Interviewer: The target is a type VI secretion protein from Acetobacteraceae: MKLVRRALLPLLLGGCSGPSLFARSVAVRRIAIAVAPGANDNTPIALDLVHVSDRPPLATALAGLTAAEWFERRGQFQRDWPRDLDVRSWEVVPGQILPEERLPSPAVSSEALLFALYATPGVHRARVAEGGSLAVRLLAEEMQVVER

The starting design is a 71-residue minibinder: MEELTPEDVVLSEEDFAAFRFVLDHRGSTDPEVRRRWEEARARIRRLFERHGGNAVLYWQEFRRRRAERAA

Computed backbone of the complex, before any changes:
Amino acid sequence: MKLVRRALLPLLLGGCSGPSLFARSVAVRRIAIAVAPGANDNTPIALDLVHVSDRPPLATALAGLTAAEWFERRGQFQRDWPRDLDVRSWEVVPGQILPEERLPSPAVSSEALLFALYATPGVHRARVAEGGSLAVRLLAEEMQVVER
Amino acid sequence: MEELTPEDVVLSEEDFAAFRFVLDHRGSTDPEVRRRWEEARARIRRLFERHGGNAVLYWQEFRRRRAERAA
Repeated sequence: MKLVRRALLPLLLGGCSGPSLFARSVAVRRIAIAVAPGANDNTPIALDLVHVSDRPPLATALAGLTAAEWFERRGQFQRDWPRDLDVRSWEVVPGQILPEERLPSPAVSSEALLFALYATPGVHRARVAEGGSLAVRLLAEEMQVVER
Repeated sequence: MEELTPEDVVLSEEDFAAFRFVLDHRGSTDPEVRRRWEEARARIRRLFERHGGNAVLYWQEFRRRRAERAA
């Protein structure tokens, strides 16, 4: 019984105004990043991991963005929703391997998304379903994400 | 030189500036900034193409110099 994690009860105890009985938490705690040789037309890639609070309008808006739109608008989102986003950023280059690293707990974790700023057209967004450990592979023109 | 060390990597002022510009202005919608961003990105691409086996070392040298200036 790992239902001591149900001791997230703080949400239940402190969340009298937030009645979600099975509040979803998609915290990414470990991430490994591997960048294929020649990826992104042999130029750097910006990668953002975005954790989102339980705010349906915000979560819906982010889920509709391409990576380009996210990177264009992220400053505005962070100003408009200063307590509802936790953004962690990497800048990586073709051929780079970042071994699995442990991440700090995100301040919010109802949703999690990855955005990889490729120069090629495409959505370049991935929704994180479970959280925990991610292996991110940045290929020539697409990002692949494996949850472990 | 497959045995280059980080100390053997020399990053020109222009290359350093290109890396900084690409990072500092990612996501900009200003047309003039976007043009300069694409130019800087193209410069980085050419650098990596010339030094394919050493691109990571050039990137690491950029990060080292950026950190020194931030300290």

How does it sit?

Designer: The structures and binding outcomes here all come from computational prediction, not measurement. The binder's second helix lies across a target loop, D41 to P44, with its F48 also reaching the target's V93 and P94. From the third helix, V56, W59 and R66 meet the target's E91 to Q96 stretch. The binder's L23 and R26 also touch that E91.

Interviewer: The first round combines R26Y and G53D. What happens?

Designer: This is expected to be a much stronger binder, and it becomes the best design so far. In a binder loop, R26 paired with the target's E91 but lay near its like-charged R74. Y26 instead hydrogen-bonds to the target's N40 and P44 backbone and rests against L117 and A119. Position 53 makes no steady contact before or after, so tyrosine is the likelier cause, though the substitutions aren't separated.

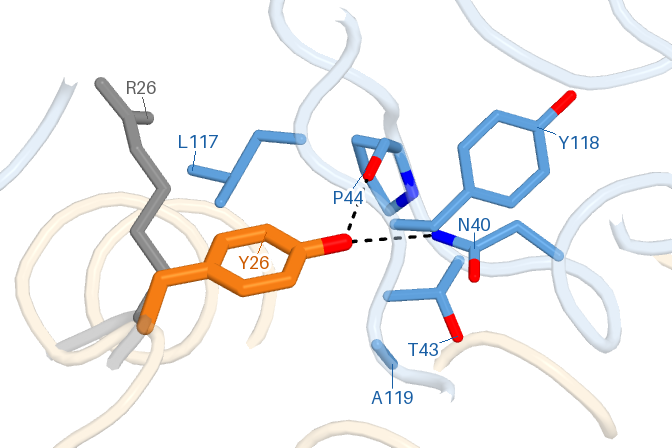
R26Y near the target's N40, P44, L117 and A119, with the old binder overlaid on the new pose, the old side chain gray, the new one orange and target residues blue. In every panel, a dashed line is a polar contact in that particular model; the description keeps to bonds found in a majority of the models.

Interviewer: What about adding R45D and R66V?

Designer: Expect a far weaker binder, with no reliable placement on the target. The binder's R45 and R66 formed salt bridges with the target's D41 and E91, respectively. Neither replacement can, and aspartate may repel D41.

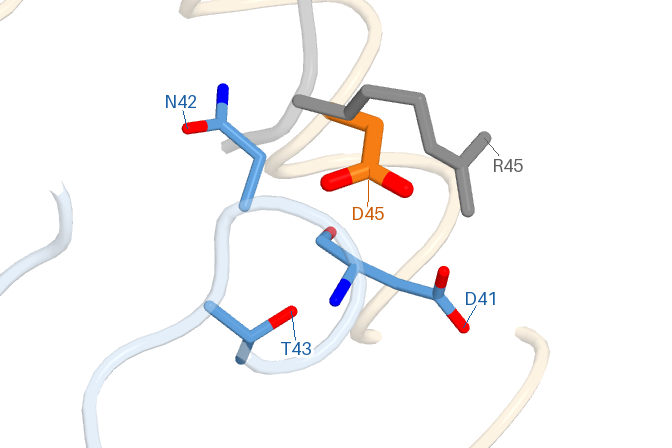
R45D beside the target's D41, N42 and T43.

Interviewer: And W59Y, in the third helix?

Designer: Predicted binding is much weaker, and the pose becomes uncertain. Tryptophan covered the target's P44, E91, V92 and V93. Tyrosine's smaller ring probably cannot span that surface as well.

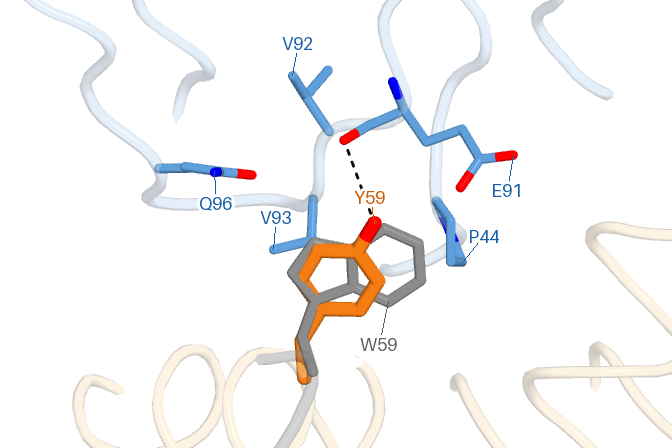
W59Y with the target's P44, E91, V92, V93 and Q96.

Interviewer: How do F48M and V56A fare?

Designer: They give what should be a far weaker binder, without a dependable pose. The binder's F48 lay against the target's N42, V93 and P94, and its V56 against G95. Losing either the flat ring or valine's bulk could loosen the fit.

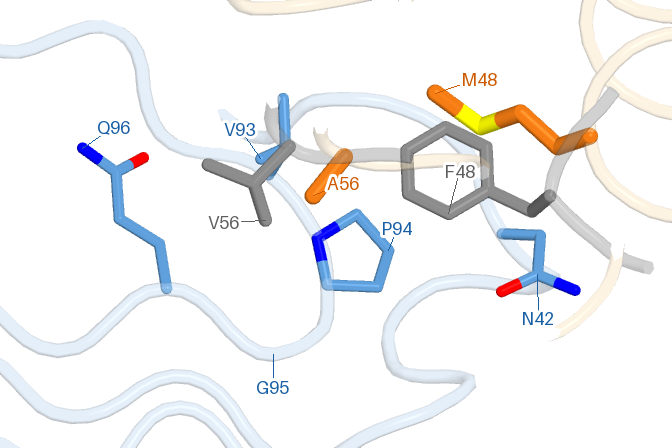
F48M and V56A near the target's N42 and V93 to Q96.

Interviewer: What does R45Q do?

Designer: It is expected to make a much stronger binder, now the best design so far, with Y26 and D53 retained. Glutamine gives up the salt bridge to the target's D41, hydrogen-bonds to that residue's backbone and still touches N42. A shorter, neutral donor seems to suit this loop. The binder's Y26 also gains contact with the target's Y118, and its V56 with Q96.

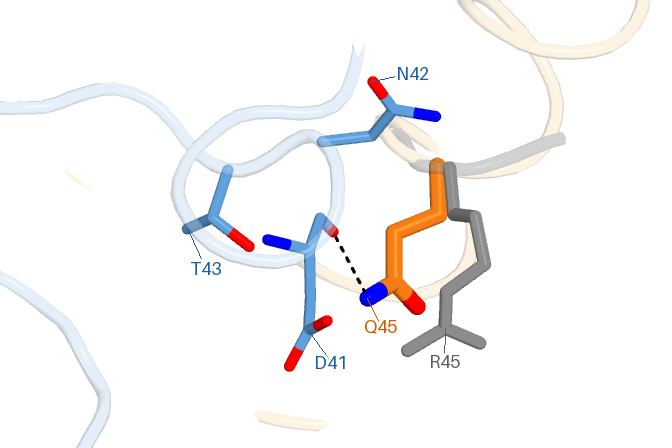
R45Q beside the target's D41, N42 and T43.

Interviewer: Building on that, F19W with I44L?

Designer: The prediction is a much weaker binder. Both binder positions pressed against the target's P44. W19 still does, but L44 only grazes it and N42. Isoleucine's branching may fit better, although the bulkier tryptophan could also be responsible.

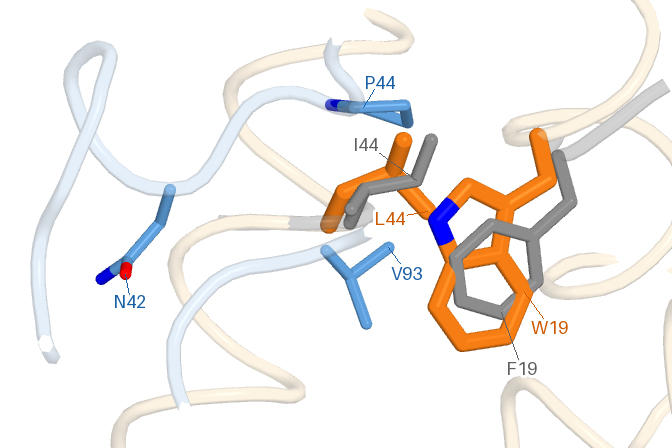
F19W and I44L around the target's N42, P44 and V93.

Interviewer: How about F48I and W59S?

Designer: That pair is expected to bind far more weakly, and the pose shifts. The binder's I48 keeps the target's N42 and P94 but loses V93. W59 covered the target's E91 to V93 and hydrogen-bonded to Q96, whereas serine merely brushes V93 and Q96. Removing both rings probably leaves this largely nonpolar patch poorly covered.

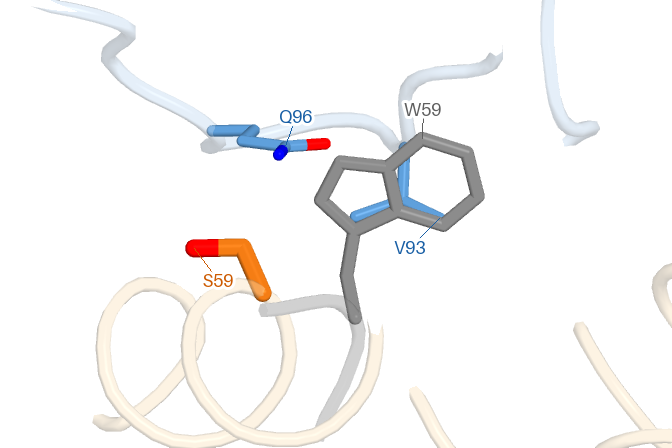
W59S near the target's V93 and Q96, with the old binder overlaid on the new pose.

Interviewer: And W37Y with I44R, both in the second helix?

Designer: A far weaker binder is expected. The binder's W37 rested on the target's T43, which tyrosine scarcely reaches. R44 trades isoleucine's contact with the target's P44 for hydrogen bonds to T43 and the D41 and N42 backbones. Meanwhile, the binder's F19 loses P44 and its Y26 loses the bond to N40. The new bonds apparently don't repay those losses.

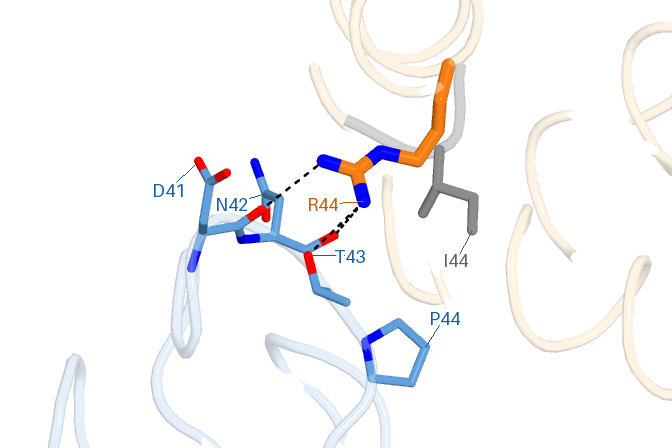
I44R along the target's D41 to P44 loop.

Interviewer: What comes of L23F with W59Y?

Designer: Binding is predicted to be much weaker. In the first helix, F23 keeps leucine's contact with the target's E91 and adds P44. The binder's Y59 hydrogen-bonds to the E91 backbone, but loses V92 and tryptophan's bond to Q96. Since W59Y alone hurt an earlier design, it is the likelier cause.

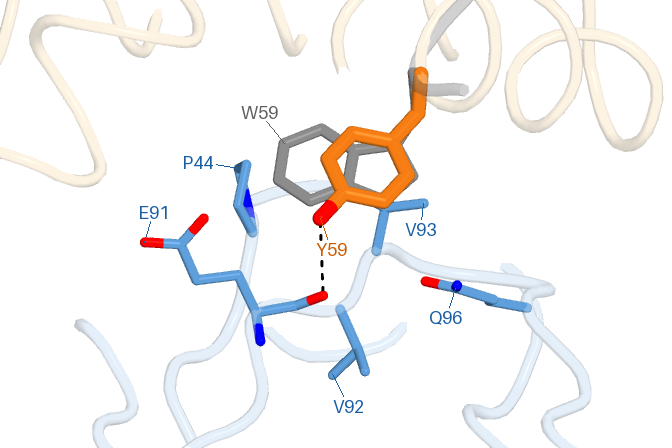
W59Y with the target's P44, E91, V92, V93 and Q96.

Interviewer: What about W37F and V56N?

Designer: This should be a much weaker binder, and no convincing pose emerges. Phenylalanine offers less surface than tryptophan did to the target's T43. Asparagine puts a polar group where valine nestled against the target's G95 and Q96. Either might matter.

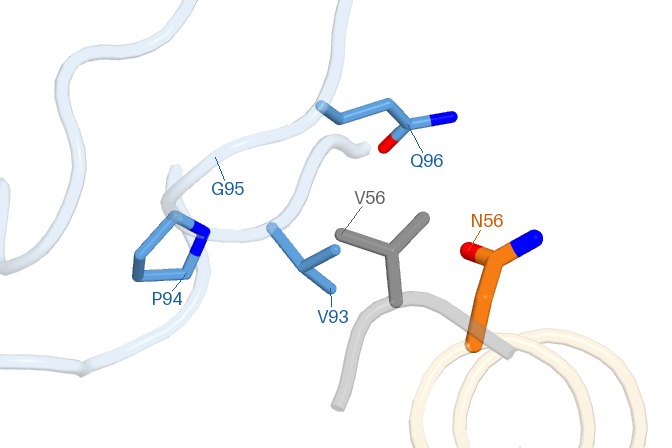
V56N near the target's V93 to Q96.

Interviewer: And V56S by itself?

Designer: It is expected to be a far weaker binder, with its placement uncertain. This isolates the binder's position 56. Glycine has no side chain, so the target's G95 probably needs valine's nonpolar bulk to cover it. That would fit the alanine and asparagine results too.

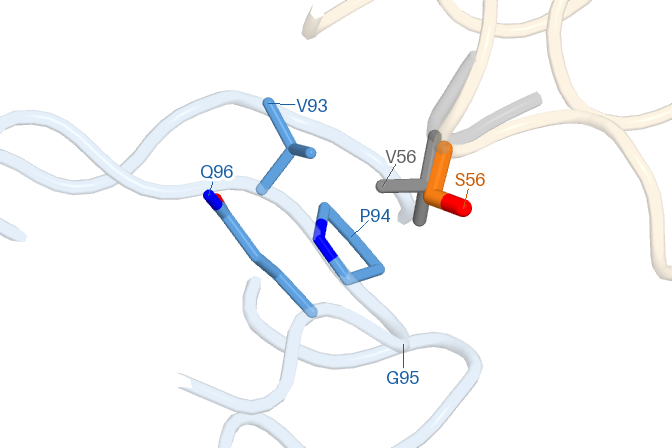
V56S near the target's V93 to Q96, with the variant overlaid on the earlier pose.

Interviewer: How does R41K with Q45F turn out?

Designer: Much weaker binding is predicted, without a trustworthy pose. The binder's R41 leaned on the target's T43, and lysine keeps the charge but changes the shape. Phenylalanine cannot make glutamine's hydrogen bond to the target's D41 backbone. Their effects can't be told apart.

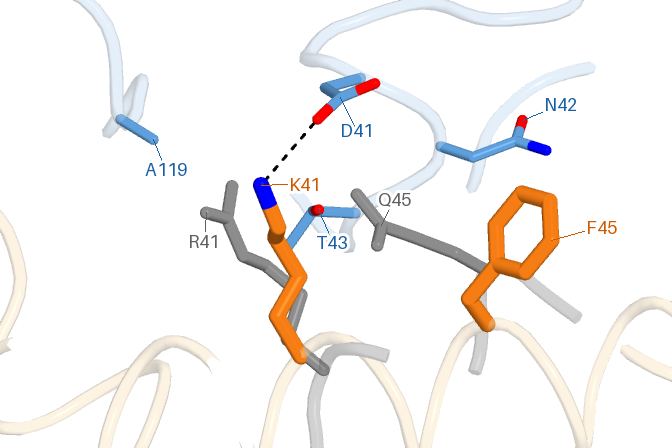
R41K and Q45F near the target's D41, N42, T43 and A119.

Interviewer: What happens with Y26V and I44W?

Designer: We expect a far weaker binder. The binder's Y26 hydrogen-bonded to the target's N40 and the P44 and L117 backbones, while lying against L117 to A119. Valine retains only its nonpolar contact with L117. The binder's W44, despite its size, loses the target's P44 and finds no steady partner.

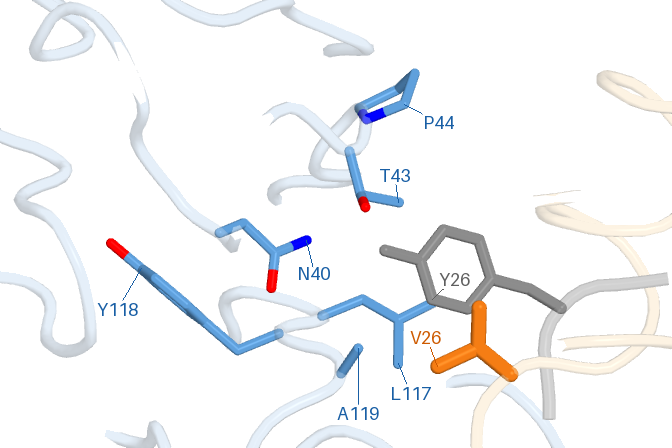
Y26V among the target's N40, P44 and L117 to A119.

Interviewer: And Y26E alone?

Designer: A much weaker binder is again expected, with no clear pose. Glutamate has no ring to lay against the target's L117 to A119 and ordinarily cannot donate a hydrogen bond. This supports tyrosine's part in the first round's gain.

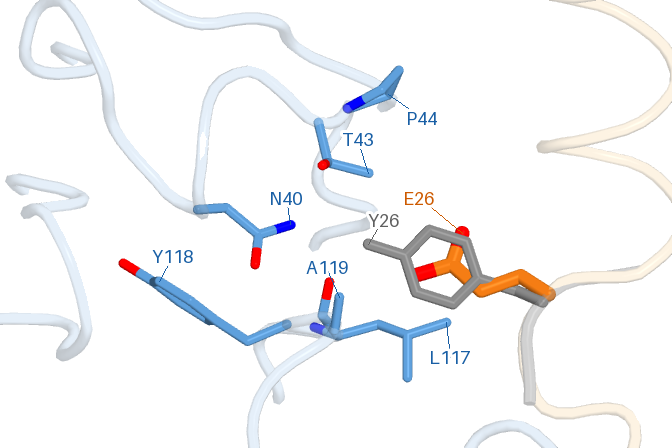
Y26E near the target's N40, P44 and L117 to A119, with the variant overlaid on the earlier pose.

Interviewer: What about E49Y and R63A?

Designer: That design is predicted to bind far more weakly and lacks a reliable pose. The binder's E49 only skimmed the target's N42, but its R63 hydrogen-bonded to the target's E91 backbone, which alanine's side chain cannot do. That loss is a plausible cause, though tyrosine's bulk may contribute.

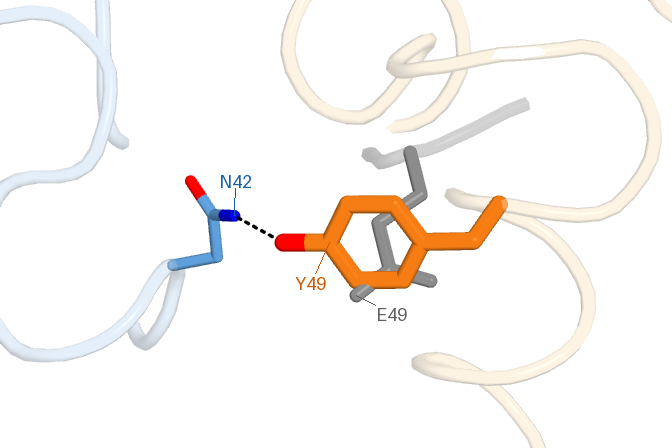
E49Y beside the target's N42.

Interviewer: And Y26Q with R63K?

Designer: The expectation is a much weaker binder. The binder's K63 preserves the bond to the target's E91 backbone, while Q26 touches only L117 and makes none of tyrosine's hydrogen bonds. That points toward position 26, where polarity alone seems insufficient.

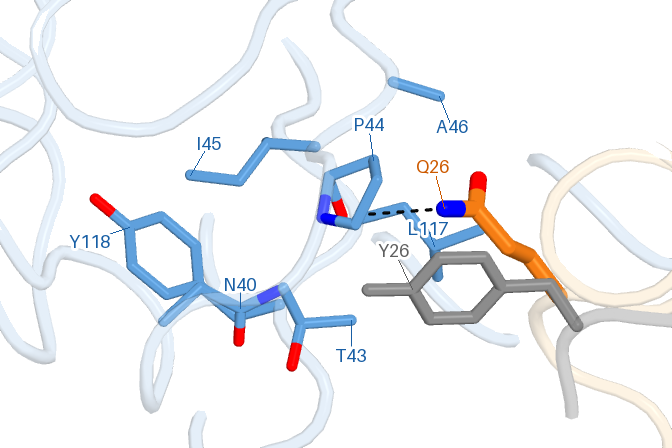
Y26Q among the target's N40, T43 to A46, L117 and Y118.

Interviewer: Which design comes out best overall?

Designer: The one carrying R26Y, G53D and R45Q. It has a confidently modelled interface and is expected to be a much stronger binder than the start: MEELTPEDVVLSEEDFAAFRFVLDHYGSTDPEVRRRWEEARARIQRLFERHGDNAVLYWQEFRRRRAERAA

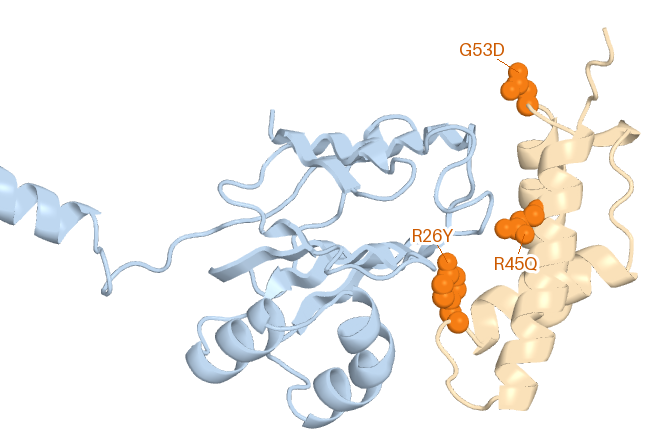
The final complex, with the target pale blue, the binder pale orange and the side chains that differ from the start as orange spheres.

Interviewer: So what does this target want from a binder?

Designer: The predictions favor tyrosine at binder position 26, linking the target's N40 and P44 to its L117 to A119 loop, and a neutral hydrogen-bond donor, glutamine, at 45 against the D41 backbone. They also favor tryptophan's broad ring at 59 over the target's E91 to V93, and nonpolar valine at 56 against G95 and Q96. Single substitutions support each of these.

The evidence elsewhere comes from paired changes, so it is less certain. It favors keeping the binder's F48 on the target's V93 and P94, F19 and I44 on its P44, W37 and R41 on its T43, and L23, R63 and R66 at its E91. The predictions argue against shrinking the aromatic contacts, putting small or polar residues at binder position 56, or placing an acid at 26 and probably at 45. They also caution against judging by bonds alone, since dropping a salt bridge can help, and a design with new hydrogen bonds can still fare worse.